The site on LptC, the periplasmic LPS export protein of a Flavobacteriales bacterium, poses a problem of mixed chemistry. Methionines and leucines lie beside charged side chains and exposed backbone, so a partner must cover greasy surface while compensating polar groups for the water they lose. All structures and effects on binding here are computed, not measured, and rest on how a structure prediction model judges the interface.

Target: MRTIGILSILTLLLASCSSNRMLFTVDTKQMIEKAGVQVSQVQFYNSEEIVLARQISKEEVKVAEGKVRIENGRNIEEIIIPANTPGICEMNDEKTLKVSFDSGDGKSIPFLVERRNDMVVEGSYFKIGAKEWTRSDRGRRIGKLDYEGNIYNIVRGSEARLMIDKATLNKVNRKTKVAKGRKL

Starting binder, a 71-residue minibinder that docks mainly through its fourth helix: SEIMKKVVDLVKNDPGPPSDIAKKVIRLLMGVSDLQEAKRIVRAAIKNTSDDDMLLKQQLYNVLGALNELD

Modelled complex:
């Protein structure tokens, strides 16, 4: 039965969503902006765990902010952003939202409008972006992005997307312009 | 039109989380149409939804996005 295949695909796309969260679309961004709400005022969440990793020197281990582990005799610094971590958009344009999930300079992660056949279509999500994408020896896609002035590999979360709460849209809908009155 | 009304009613009235609602809508549509017709029905529902009902529109756009992933 093909039902298992459909459920598996839907689970992968929506597996990290909380009970009140949904994937953020380019269309919803437009609706929010038309209502006069800035994207910087929107609470975002990531749909998947994101793990950024880079090799560091022995000297760097002492000042590493991320989790340091040893792999094949190399020191690996990992930055882990669990699924459903709250984030704030720090910069946006028509195609990109840069969202930080942690305080500090240089901690924003780009999320790009997904394209289908080189076109942005209705319902397009914002997915984690990278400077370049390569394949590892095991066939996984490995992206590279800047984080805190260093280049990290995206070792997990290459399909991470932005989500919002349903309540955000209720707040936008309830925006009421109350007349201030005019004194004589 | 009848299928579109069922989609809208499901999205509006199901108390479940958005991910479960999206799965139910897609299951309904793919049970009675092909993928391209399913997208057409959801687009029509979006067009018939007032811009003032942002939550319903966002939920329908989420369904459309999920249908695009099946393509």

## Round 1: Ile26 and Leu55

I26L changes a binder residue with no steady target contact, and L55A shortens one that rests against target Lys166. The variant is predicted to bind far more loosely than the start. It finds no reliable pose. Lost hydrophobic cover is a plausible cause, but the two substitutions cannot be separated.

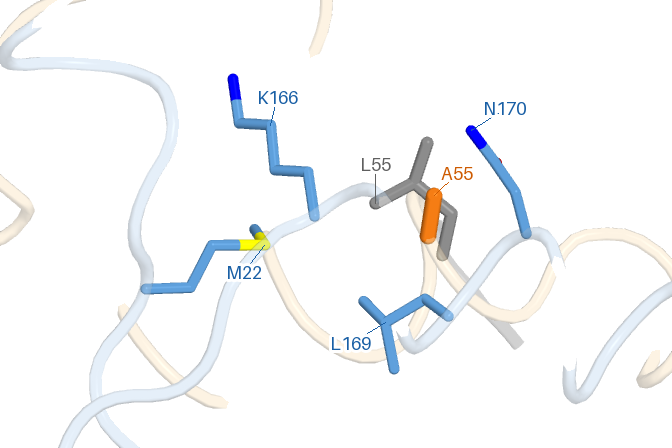
L55A near target Met22, Lys166 and Leu169, with the old side chain gray, the new one orange and target residues blue. In every panel, a dashed line is a polar contact in that particular model; a bond that most other predictions lack is treated as absent in the text.

## Round 2: Asp52 and Asn68

D52F replaces a loop residue whose backbone hydrogen-bonds to target Asn173, and N68D one that bonds to target Arg116 and the backbone of Glu122. The computed result is a large loss, with no settled placement. Aspartate cannot donate a side-chain hydrogen bond as asparagine does, which may matter, though the phenylalanine could also be responsible.

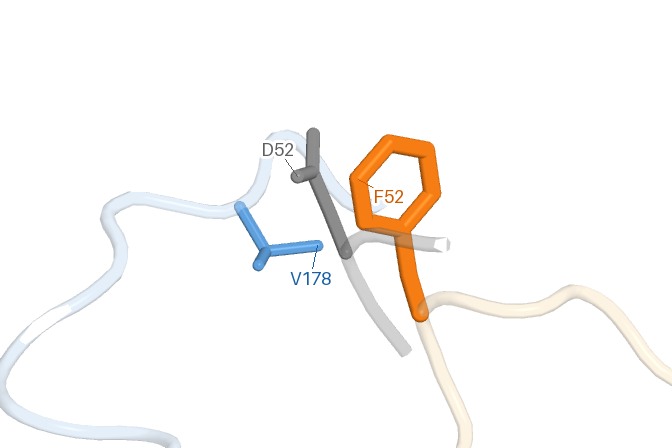
D52F beside target Val178.

## Round 3: Gly31 and Gln58

G31S alters a position without steady target contact. Q58A removes a side chain that touches target Met22, Thr28 and Leu169 and hydrogen-bonds to Leu23, Thr25 and Thr28. Swapping in the pair is expected to give a stronger binder, and both are carried forward.

Ala58 still meets target Met22 and Thr28, while Ser31 stays clear of the target. Glutamine's bonds may not have repaid the cost of burying it, but neither substitution is tested alone.

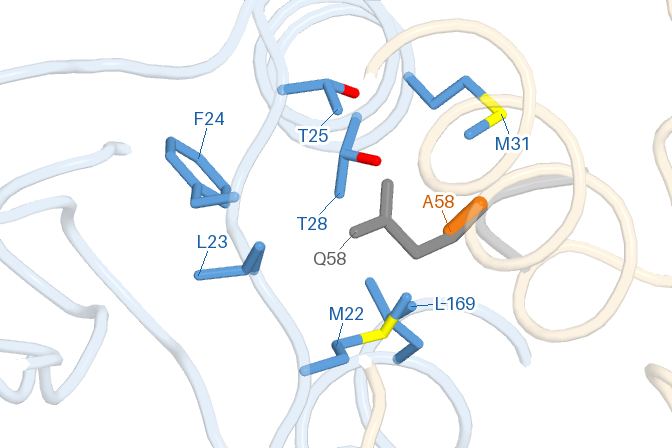
Q58A among target Met22, Leu23, Thr25, Thr28 and Leu169.

## Round 4: Tyr61

Y61K replaces a ring lying against target Asp27, Met31 and Glu122. Predicted binding is looser than for the best design so far. Lysine forms a salt bridge with target Asp27 but leaves the other two, suggesting that broad coverage is worth more here than an exposed ion pair.

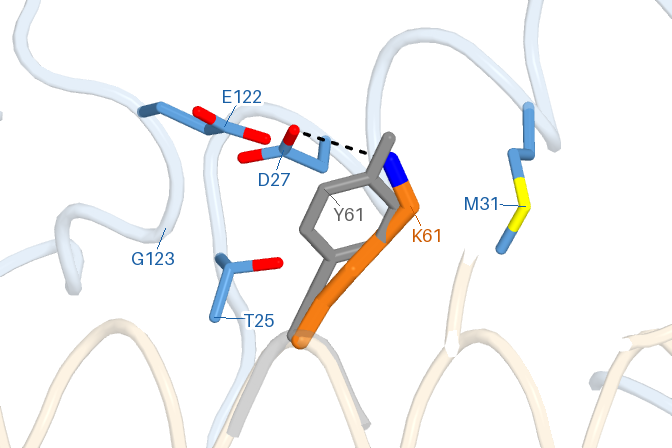
Y61K with target Asp27, Met31 and Glu122.

## Round 5: Tyr61 and Asn68

Y61K now comes with N68D, at the asparagine bonded to the backbone of target Glu122. The modelled outcome is a large loss, and no pose is dependable. Since Y61K alone costs less, the aspartate appears to add harm, perhaps by facing a backbone oxygen with no hydrogen to offer.

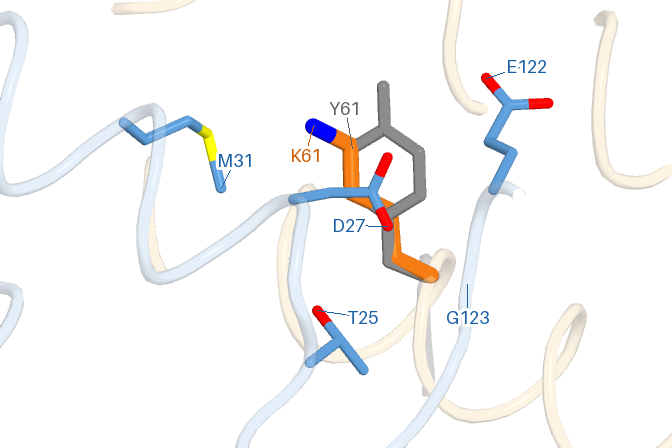
Y61K laid onto the earlier design's pose, near target Asp27, Met31 and Glu122.

## Round 6: Ala58 and Tyr61

A58I puts a branched side chain where alanine meets target Met22 and Thr28, and Y61H shrinks the ring on target Asp27, Met31 and Glu122. Together they are expected to leave a much weaker binder. Its placement is uncertain; crowding at 58, reduced coverage at 61 or both could be the reason.

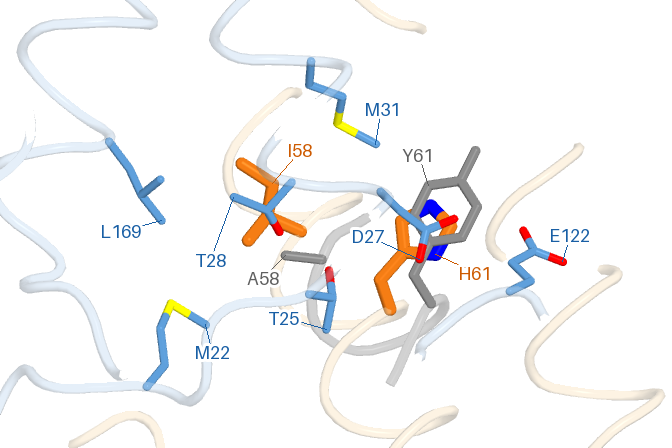
A58I and Y61H with target Met22, Asp27, Thr28, Met31 and Glu122.

## Round 7: Ala58

A58L alone enlarges the residue facing target Met22 and Thr28. The variant is predicted to be looser than the best design so far. Leucine reaches target Leu169 but gives up Met22, and binder Met54 and Tyr61 lose their contacts with target Leu169 and Met31, respectively. The extra bulk seems to disturb its neighbours' seating.

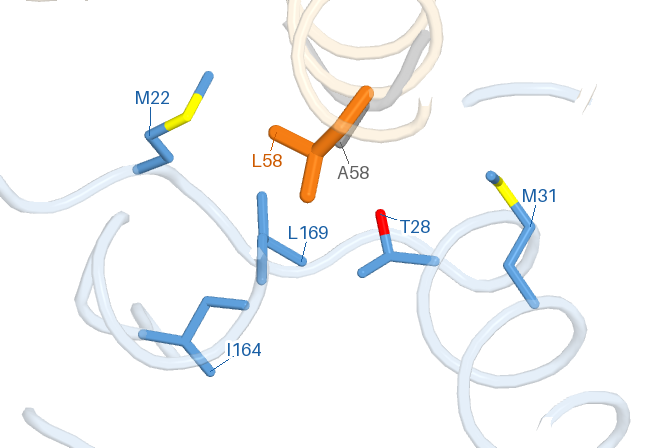
A58L among target Met22, Thr28, Met31 and Leu169.

## Round 8: Gly65

G65W adds a large ring where glycine only grazes target Gly123 and Tyr125. The calculation returns a large loss in binding. Tryptophan spreads over target Glu114, Val121, Gly123, Ser124 and Tyr125, but binder Asn62 loses its bond to the backbone of target Leu23, and Tyr61 leaves target Met31. The ring probably props the helix away.

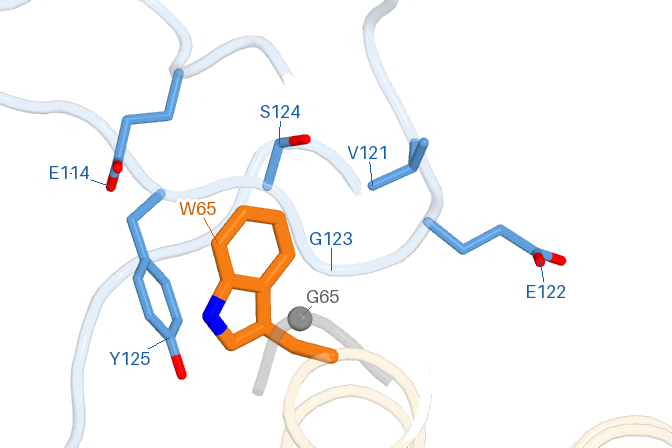
G65W against target Glu114, Val121, Gly123 and Tyr125.

## Round 9: Asp51 and Asn62

D51L changes a loop residue that skims target Asn173. N62Y replaces the residue hydrogen-bonded to target Leu23 and Tyr125. Swapping in both is expected to weaken binding greatly, and no clear pose emerges. Tyrosine is unlikely to reproduce the short amide's bond to the target backbone, although D51L may share the blame.

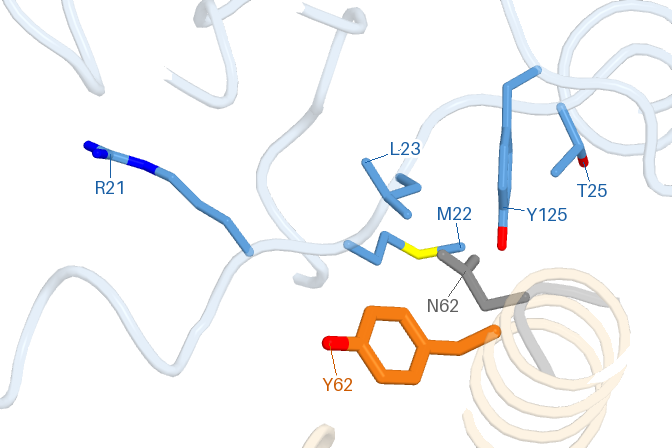
N62Y near target Met22, Leu23 and Tyr125.

## Round 10: Leu55

L55K exchanges the leucine resting on target Lys166 for a lysine. Predicted binding is far looser, with no trustworthy placement. Leucine can cover the hydrocarbon stem of the target's lysine, whereas a second lysine would bring like charges together and offer poorer hydrophobic packing.

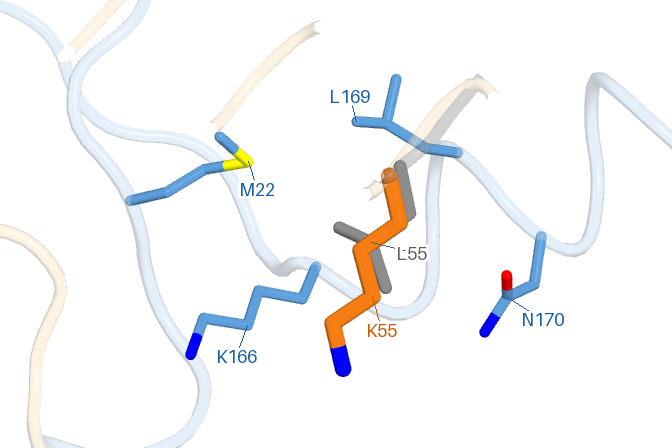
L55K laid onto the earlier design's pose, near target Lys166 and Leu169.

## Round 11: Ala66

A66S adds a hydroxyl to a residue whose backbone hydrogen-bonds to target Tyr125. The computed result is a gain, and this becomes the best design so far. Serine keeps that bond and adds its own to the same tyrosine, while binder Asp71 pairs with target Arg116. The hydroxyl probably helps by supplying a polar partner with little added bulk.

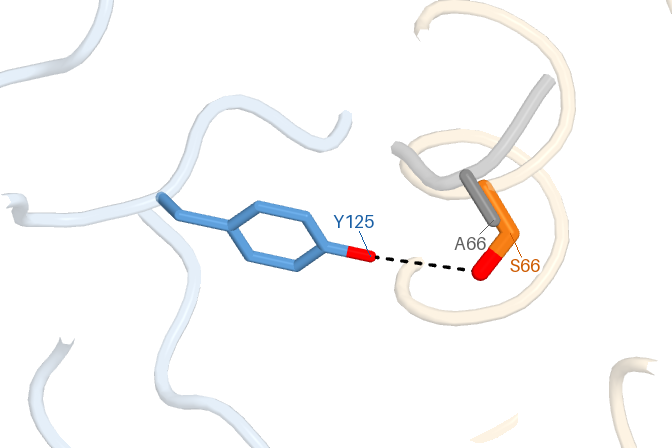
A66S beside target Tyr125.

## Round 12: Asp51 and Ala58

D51L removes what is now a salt bridge to target Lys34, and A58R replaces the alanine on target Met22 and Thr28. The pair is expected to leave a far weaker binder, which does not dock convincingly. A long, charged arginine should suit this largely nonpolar recess poorly, but the missing salt bridge may contribute.

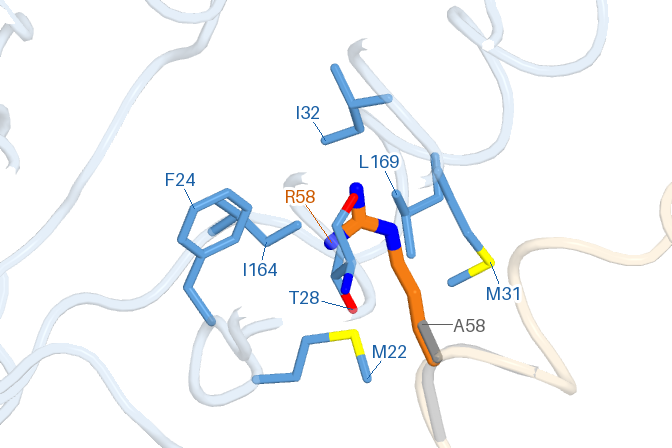
A58R laid onto the earlier design's pose, among target Met22, Thr28, Met31 and Leu169.

## Round 13: Gly65

G65E places an acid at the glycine that brushes target Gly123 and Tyr125. The variant is predicted to bind far more loosely. Glutamate touches both and forms a salt bridge with target Arg116, yet binder Tyr61 again leaves target Met31. With two such different side chains faring badly, lack of room is the likely explanation.

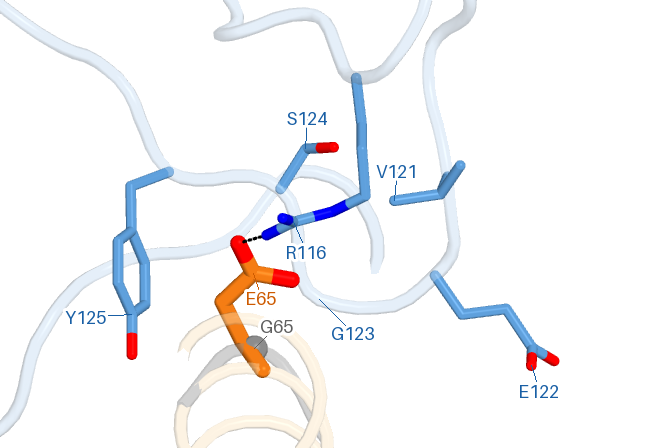
G65E with target Arg116, Gly123 and Tyr125.

## Round 14: Asp52 and Ser66

D52K reverses the charge of the residue whose backbone bonds to target Asn173, and S66A removes the hydroxyl bonded to target Tyr125. The modelled result is a loss against the best design so far. Both backbone bonds survive. Given round 11, the missing hydroxyl is the likelier cause.

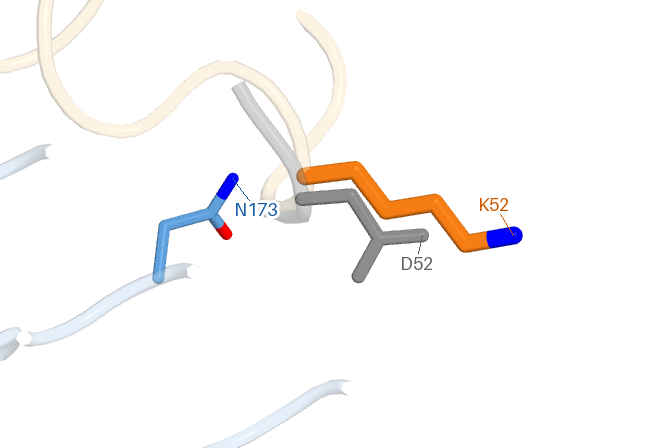
D52K beside target Asn173.

## Round 15: Ser33

S33D changes a binder loop residue with no steady target contact. Swapping it in is expected to weaken binding greatly. Aspartate also stays off the target, while binder Pro18 and Gln59 lose touch with target Met22. The contacts do not explain how this distant change acts.

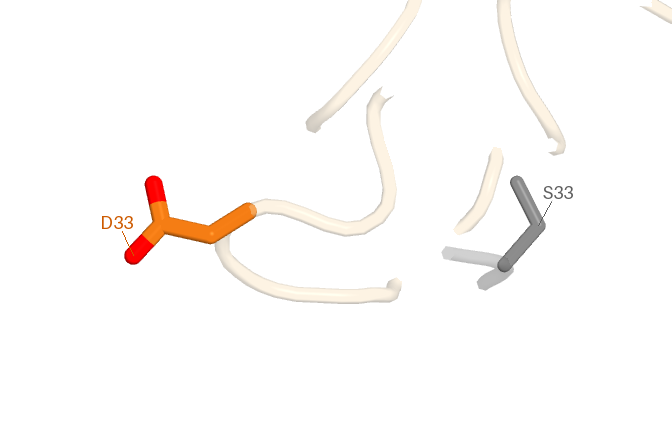
S33D with the old binder laid onto the new pose, and no target residue close enough to draw.

## Round 16: Asp52 and Gln59

D52K returns at the backbone link to target Asn173, now with Q59M at a residue lying on target Met22. Predicted binding is tighter than for the best design so far, and both are kept. Lys52 preserves the backbone bond and Met59 still covers target Met22. A nonpolar side chain plausibly suits that methionine better than an amide does, though the credit cannot be divided.

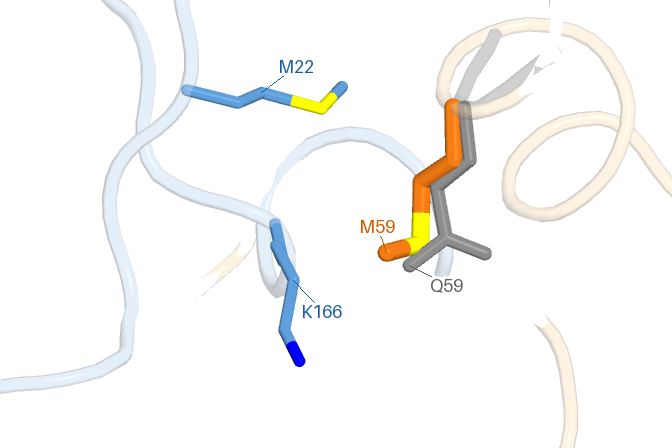
Q59M with target Met22 and Lys166.

## Round 17: Leu55 and Asn62

L55Y replaces the leucine on target Lys166 and Leu169, and N62K the asparagine bonded to target Leu23 and Tyr125. The computed result is a large loss, without a credible pose. Either larger side chain could spoil a close fit.

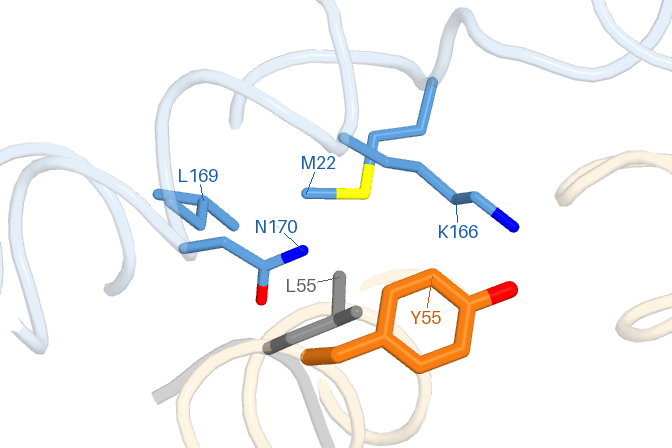
L55Y laid onto the earlier design's pose, near target Met22, Lys166 and Leu169.

## What the site asks of a binder

The best design overall comes from round 16 and carries G31S, D52K, Q58A, Q59M and A66S. Its interface is modelled with confidence, and it is predicted to bind far better than the start.

Final binder: SEIMKKVVDLVKNDPGPPSDIAKKVIRLLMSVSDLQEAKRIVRAAIKNTSDKDMLLKAMLYNVLGSLNELD

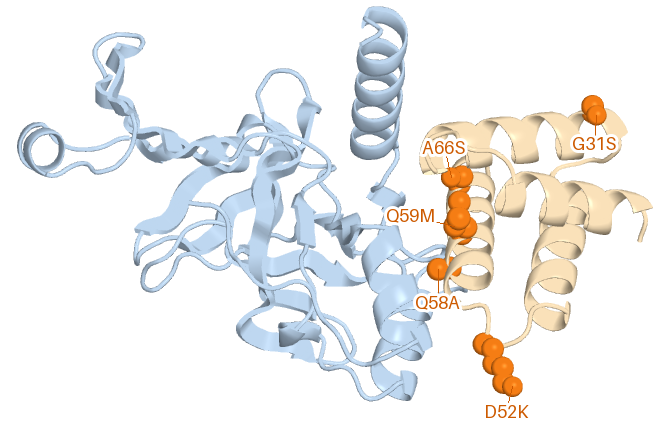
The final complex, with the target pale blue, the binder pale orange and side chains that differ from the start as orange spheres.

The predictions favor a fourth helix that lies close to the target, with alanine at 58 and glycine at 65. Around these small residues they favor nonpolar cover: binder Leu55 on target Lys166 and Leu169, the broad ring of Tyr61 across target Asp27, Met31 and Glu122, and probably Met59 on target Met22. Binder Met54 adds further cover but is never varied.

The favored polar residues are compact and neutral. Binder Ser66 bonds to target Tyr125, while Asn62 and Asn68 reach the target backbone at Leu23 and Glu122, although the asparagines are changed only in pairs of substitutions.

The predictions disfavor bulk at 58 or 65, lysine at 55 or 61, and aspartate at 68 or, for unclear reasons, at 33. On this site, a new salt bridge or a wider local contact does not appear to repay unseating the rest of the helix.